This site on a LysR-family helix-turn-helix regulatory protein from Microbacterium poses a mixed chemical problem: nonpolar helix and strand surfaces lie among acidic and basic side chains, and a binder must cover the former while accommodating the latter. The binder is a nanobody, numbered sequentially rather than by an antibody scheme. All structures and binding effects described here are computed, not measured.

Target sequence: MVDLGVLKTFIAVIDTGSVVAAARERGYSPAAVSRQMAWLQRRLDVRFFEPAGRSIRPTTDALEFALRARELVDEVDRFERYSRRFSAARDRA

Starting nanobody: QVQLVESGGGLVQPGRSLRLSCAASGYISGIPLTAWYRQAPGKQRELVASIWGNGDIVYADSVKGRFTISRDNGKNTVYLQMNSLKPEDTAVYYCNVQSGLYWGQGTQVTVSS

Modelled complex:
């Protein structure tokens, strides 16, 4: 099962173009980010990143996947807000 | 909040060129991933070209050699130079910043005889 935290880290890598910058944003070490990206690619059997000199470059699959991943993350956030309202409404009873 | 404004679209004959601009306003930390997508009627939105903060560029196979993405230092603007336009390039072109987070309203490109 794909982990929501790993998806958020993936989005951060894609958006910043940097494992180091994504690590800073997510509160992980660069090594932890790299492990999450390796796990995700292995889990899905899809290549998201290619070497590009001393850096990395996203594949077209990575850019497509990131769009859908952001939709999911946003929907989870919306559901969490609904859940808090659901609970709050019942506490008043 | 980031606002994106696309410009440069229009109606042109096959073989001609257009240059699209995507001007960003508002605060964005760092130099963000910026991409051009396009959507033709009845089709799914597809990637055209992207430029990462580090300057690395990706093109869709269908536009390689004809389209060039570039970034203007200090103007918060990304360009798409479209040469040798074909009828198949007809679509609404959208600018995206940060993997679907911010979208422009789109600019129409029509290539027709």
């Amino acid at each position: 099962m794909v982990d929501l935290g790993v998806l958020k880290t993936f989005i951060a890598v894609i958006d910043t173009g940097s494992v180091v910058a994504a690590a800073r944003e997510r509160g992980y070490s660069p090594a932890a980010v790299s492990r999450q990206m390796a796990w995700l690619q292995r889990r899905l059997d899809v290549r998201f990143f290619e070497p590009a000199g001393r850096s990395i470059r996203p594949t077209t699959d990575a850019l497509e996947f990131a769009l859908r991943a952001r939709e999911l993350v946003d929907e989870v956030d919306r559901f969490e807000r609904y859940s808090r309202r659901f609970s709050a409404a019942r506490d008043r009873a | 909040q980031v606002q994106l404004v696309e410009s440069g679209g229009g109606l042109v004959q096959p073989g001609r060129s257009l240059r699209l601009s995507c001007a960003a306003s508002g605060y964005i930390s760092g130099i963000p991933l910026t991409a051009w997508y396009r959507q033709a009627p009845g089709k799914q939105r597809e990637l055209v070209a992207s430029i990462w903060g580090n300057g690395d560029i990706v093109y869709a196979d269908s536009v390689k050699g004809r389209f060039t993405i570039s970034r203007d230092n200090g103007k918060n603007t990304v360009y798409l130079q479209m040469n040798s336009l074909k009828p198949e390039d007809t679509a609404v072109y959208y600018c995206n910043v940060q993997s679907g987070l911010y979208w422009g309203q789109g600019t129409q490109v029509t290539v027709s005889s």

Each variant is compared with the baseline, the best design up to that point. Substitutions are always in the binder.

L101Y replaces a CDR3 leucine resting against target Arg70. It likely makes the nanobody a looser binder. No reliable pose emerges, so poor accommodation of the ring is only a conjecture.

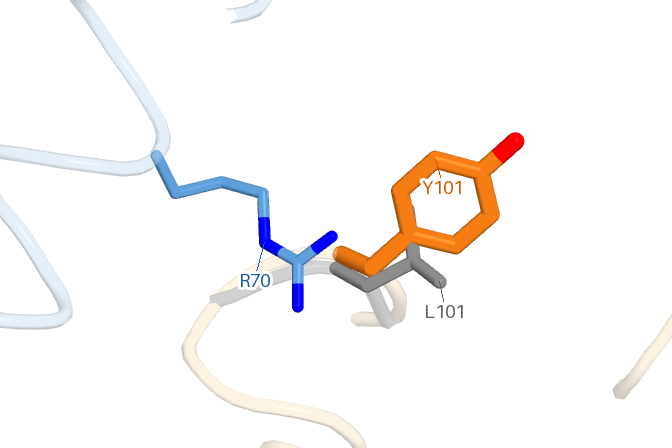
L101Y near target Arg70, with the old side chain gray, the new one orange and the target blue. Dashes in these pictures mark polar contacts in a single prediction; a bond that most other predictions lack is treated as absent in the text.

L101V shortens the same leucine beside target Arg70. Owing to this substitution, the complex is predicted to weaken. The pose is again uncertain; valine, branched close to the backbone, may lack the necessary reach.

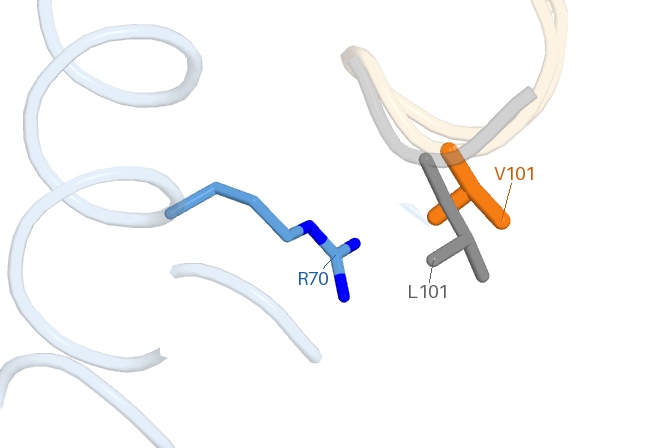
L101V near target Arg70.

D56Y and L101E together replace a CDR2 aspartate hydrogen-bonded to target Ser55 and the leucine against target Arg70. The predicted effect on binding is essentially no change, and the baseline stays. Tyr56 lies against target Arg57, Glu101 forms a salt bridge with target Arg70, and binder Asn54 gains a hydrogen bond to the target's Ile56 backbone. Binder Leu47 and Val58 lose their packing, which may offset these gains.

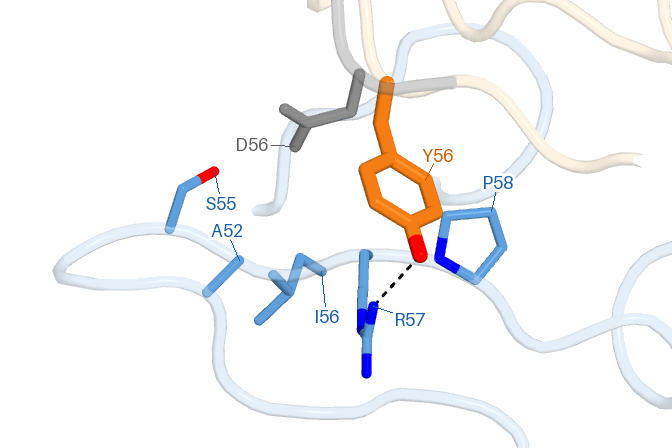
D56Y beside target Ser55, Arg57 and Pro58.

D56S alone replaces the aspartate bonded to target Ser55. It is computed to bind better and becomes the baseline. Ser56 contacts target Arg57, while binder Trp52 and Asn54 gain hydrogen bonds to the backbone of target Ile14 and Ile56, respectively. A small, neutral residue may let CDR2 settle more closely.

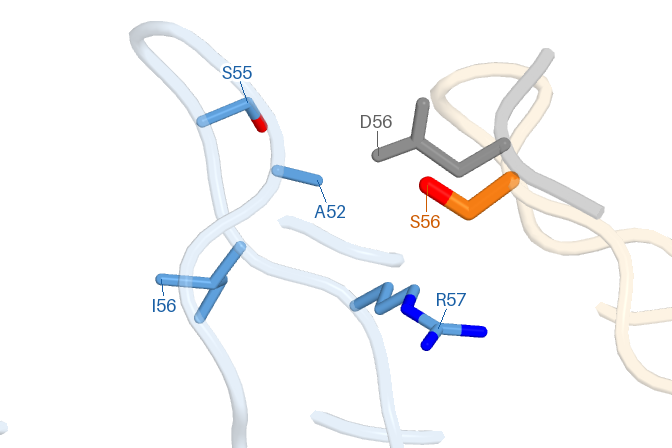
D56S beside target Ser55, Ile56 and Arg57.

S56P and L101I alter the binder's contacts with target Arg57 and Arg70, respectively. This variant loses predicted affinity and has no dependable pose. Proline could constrain CDR2 and isoleucine could fit poorly, but their effects cannot be separated here.

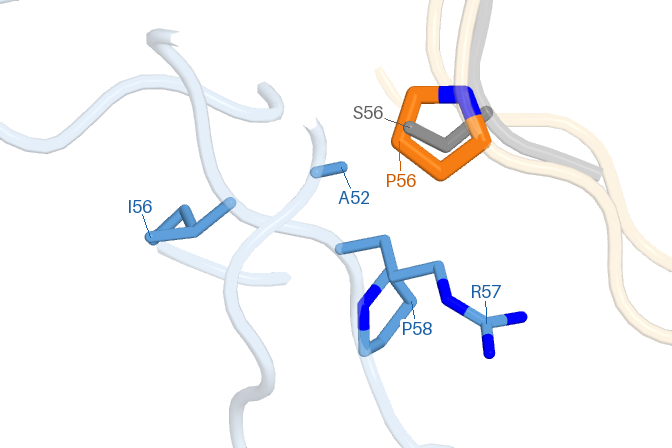
S56P, overlaid on the baseline pose, near target Ile56, Arg57 and Pro58.

L33Y replaces a CDR1 leucine that touches target Ile14, Asp15 and Leu63 and shares a backbone hydrogen bond with Asp15. The expected result is a looser binder. Tyr33 only grazes those three residues, suggesting that the ring cannot sit where leucine does.

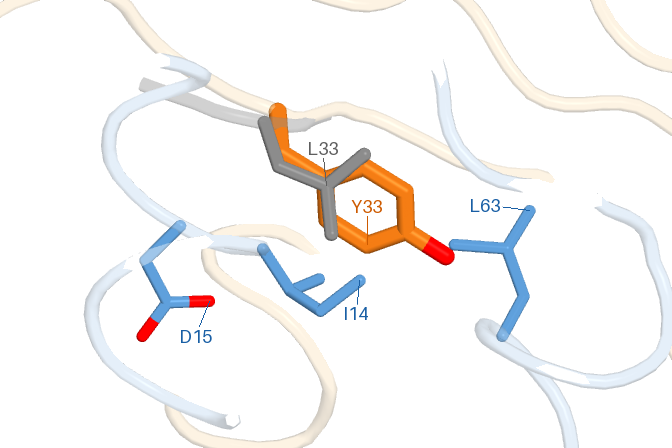
L33Y among target Ile14, Asp15 and Leu63.

L101M exchanges the leucine against target Arg70 for methionine. The modelled complex holds about as well as before, and leucine is retained. Met101 keeps the contact, probably because its flexible chain can likewise lie along the arginine's aliphatic stem.

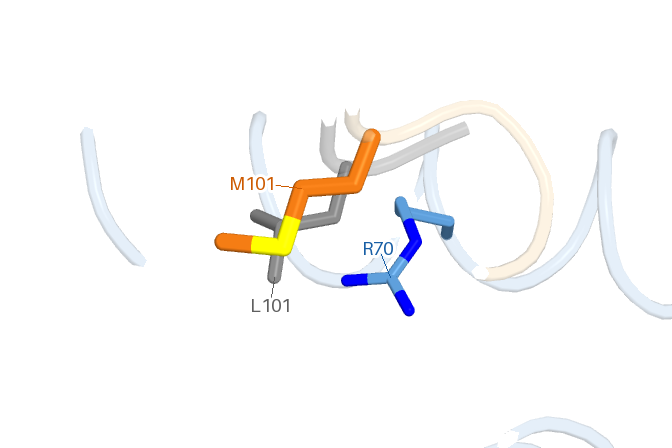
L101M near target Arg70.

W52K replaces the CDR2 tryptophan that bonds to the target's Ile14 backbone and touches target Ile14, Gly17, Phe49, Ile56, Arg57 and Pro58. The prediction is a large loss of binding. No credible pose remains, presumably because a slender, charged chain cannot replace the indole's broad surface.

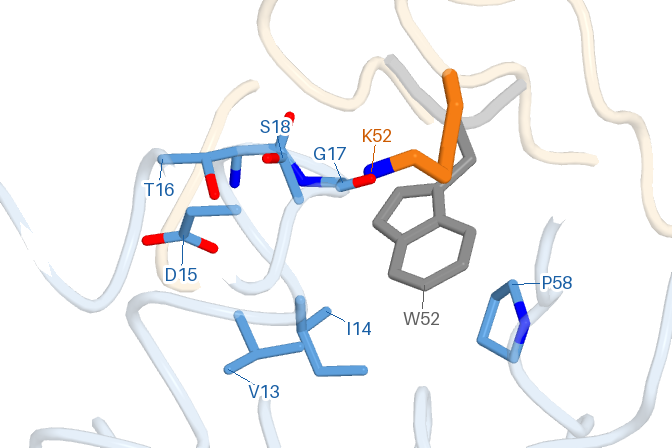
W52K, overlaid on the baseline pose, near target Ile14, Gly17 and Pro58.

Q98N shortens a CDR3 glutamine that contacts target Asp15. Computed binding is better, and this variant becomes the baseline. Asn98 touches the same aspartate, so the contacts do not explain the gain.

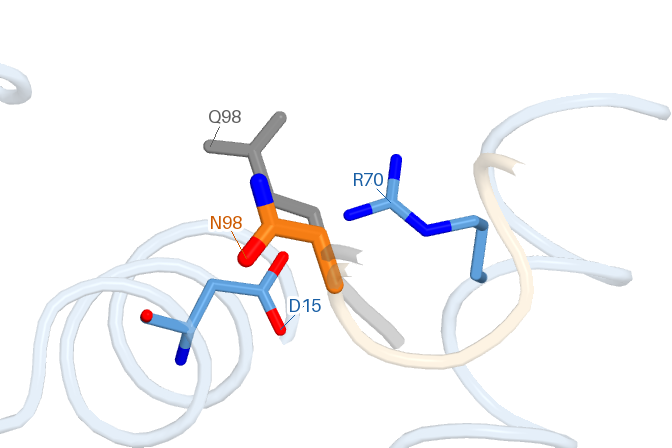
Q98N near target Asp15 and Arg70.

V58I and G100P replace a CDR2 valine against target Pro58 and Leu63 and a CDR3 glycine that brushes target Leu67 and Arg70. The variant is predicted to lose much of its affinity. Its pose is unresolved; proline may forbid a backbone shape that glycine allows, although neither substitution is isolated.

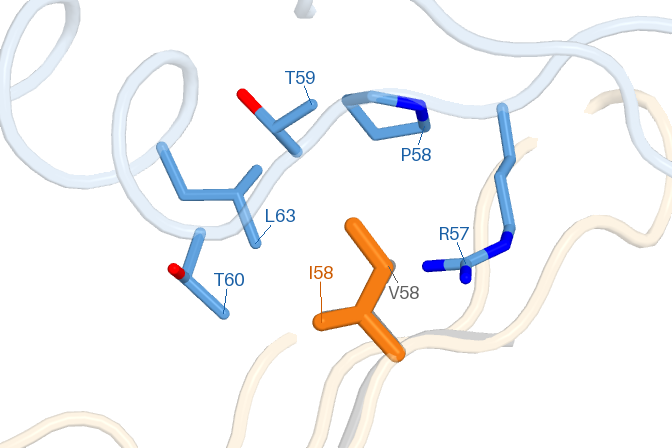
V58I, overlaid on the baseline pose, near target Pro58, Thr60 and Leu63.

S50D and S56L replace two CDR2 serines, the first at the fringe of target Leu63 and the second against target Arg57. Together they likely make a far looser binder. Asp50 meets target Leu63 and Leu56 keeps the arginine contact, but binder Leu33 loses target Leu63, and Trp52 loses target Phe49 and Ile56. A charge against nonpolar surface, added bulk at binder position 56, or both may be responsible.

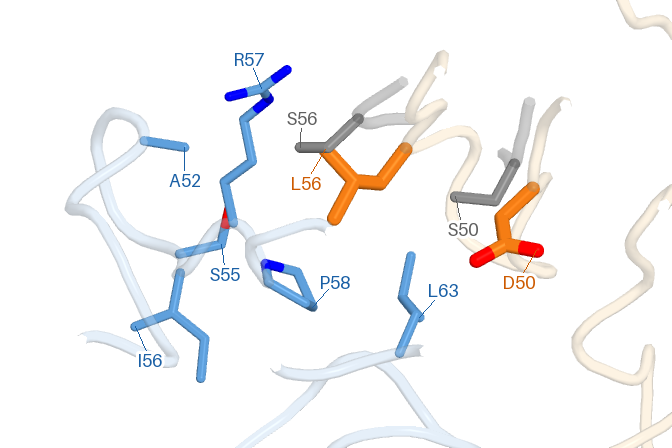
S56L and S50D near target Ile56, Arg57 and Leu63.

V58Y enlarges the valine that touches target Pro58 and Leu63. With this substitution the modelled complex weakens. Tyr58 contacts target Thr60 instead, and binder Leu47 loses that threonine, suggesting that the ring crowds out its neighbor.

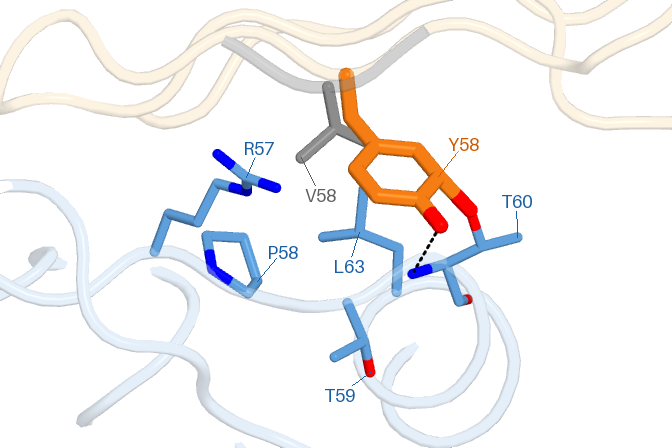
V58Y near target Pro58, Thr60 and Leu63.

P32K replaces a CDR1 proline in marginal contact with target Asp15. The prediction is a gain in binding, and the substitution joins the baseline. Lys32 lies along target Asp15 and forms a salt bridge with target Glu25. Binder Trp52 trades packing with target Ile14 and Phe49 for Leu63, which binder Leu33 relinquishes. The charge pairing plausibly outweighs the lost contacts.

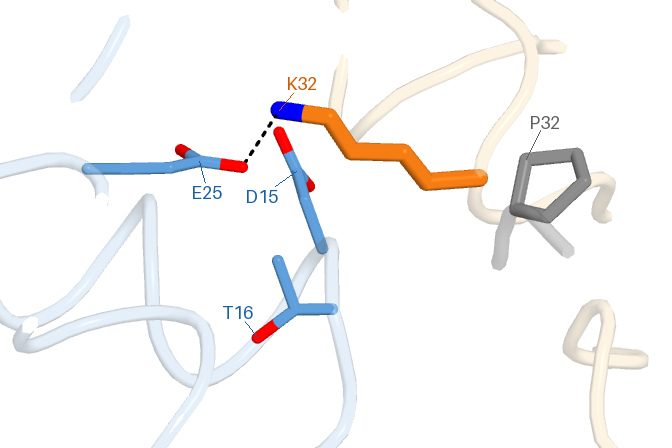
P32K near target Asp15, Thr16 and Glu25.

I57T and V58I replace a CDR2 isoleucine that skims target Arg57 and the valine now against target Arg57 and Leu63. The pair is computed to bind better and is carried forward. Thr57 remains peripheral, while Ile58 contacts target Arg57 and Pro58. The extra methyl may improve the fit, though credit cannot be divided. The result also points to G100P as the likelier cause of the earlier loss involving V58I.

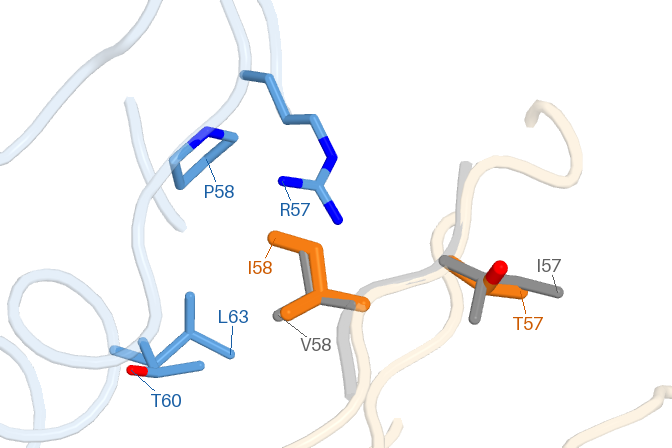
V58I and I57T near target Arg57, Pro58 and Leu63.

S50G and T57V replace binder residues that only lightly touch target Leu63 and Arg57, respectively. This variant gains predicted affinity and becomes the baseline. Neither new residue holds a steady target contact. However, binder Leu33 regains target Leu63, and binder Leu47 gains packing and a backbone hydrogen bond with target Glu64, while Ile58 leaves target Arg57 and Pro58. The benefit appears indirect, perhaps a reseating of the binder against the helix.

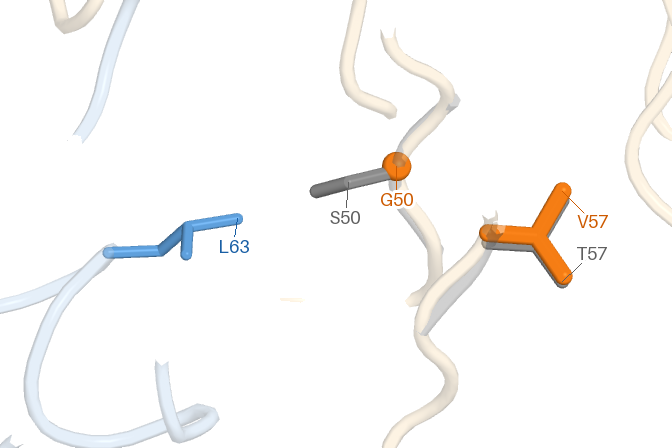
S50G and T57V, shown with target Leu63.

L101I, now alone, replaces the leucine against target Arg70 with its isomer. It likely yields a looser binder. Ile101 scarcely reaches the arginine, and binder Ser99 loses its backbone hydrogen bond to it. As with valine, branching near the backbone seems ill suited to this position.

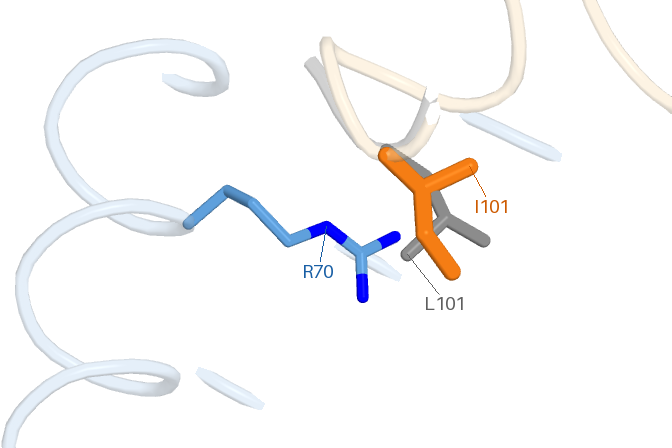
L101I near target Arg70.

L33Y, on the current baseline, again replaces the leucine touching target Ile14, Asp15 and Leu63. The complex is predicted to weaken sharply. Tyr33 keeps the latter two contacts but loses Ile14. Binder Leu47 loses both interactions with target Glu64, and Trp52 loses a hydrogen bond to the target's Asp15 backbone. The larger ring probably displaces the surrounding interface.

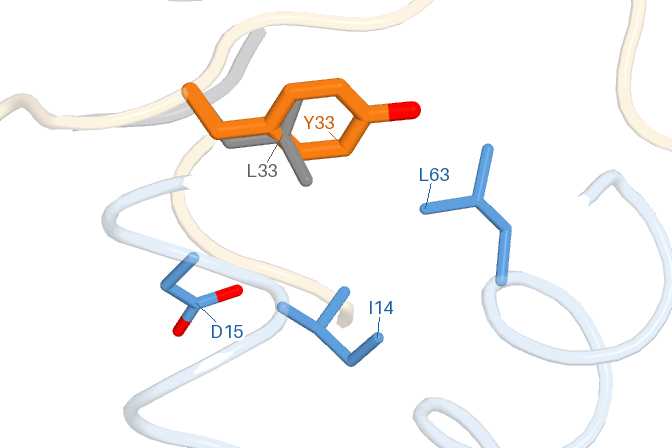
L33Y among target Ile14, Asp15 and Leu63.

The best design overall carries P32K, S50G, D56S, I57V, V58I and Q98N. It is predicted to bind far better than the starting nanobody, with a confidently modelled interface.

Final nanobody: QVQLVESGGGLVQPGRSLRLSCAASGYISGIKLTAWYRQAPGKQRELVAGIWGNGSVIYADSVKGRFTISRDNGKNTVYLQMNSLKPEDTAVYYCNVNSGLYWGQGTQVTVSS

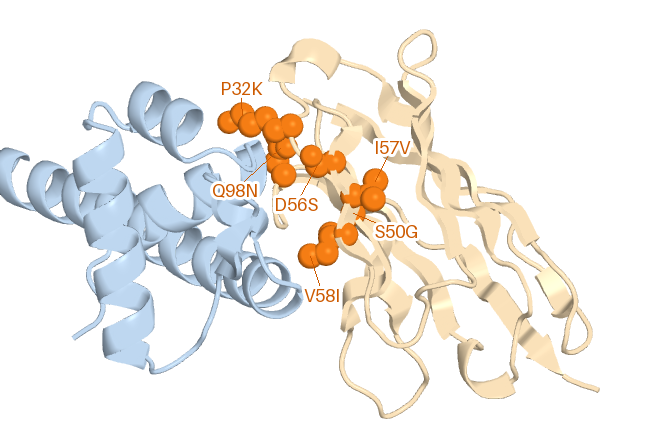
The final complex, with the target pale blue, the binder pale orange and side chains that differ from the start as orange spheres.

For this target, the predictions favor a nonpolar core around target Ile14, Pro58 and Leu63, bordered by polar contacts. On the binder, Trp52 supplies a broad aromatic surface and hydrogen bonds to the target's Ile14 and Asp15 backbone, while Leu33 and Ile58 provide medium-sized aliphatic chains. Framework Tyr37, Leu47 and Trp103, which are not varied, cover the target helix from Thr60 to Leu67. At the border, the favored residues are Lys32 to pair with target Glu25, Asn98 and Ser99 to hydrogen-bond around target Asp15 and Arg70, and leucine or methionine at 101 to lie along that arginine. Small, neutral side chains appear to suit binder positions 50 and 56.

The predictions disfavor tyrosine at binder positions 33, 58 and 101, valine or isoleucine at 101, and lysine at 52. Aspartate at 50, leucine or proline at 56, and proline at 100 also warrant caution, although each appears only in a paired substitution.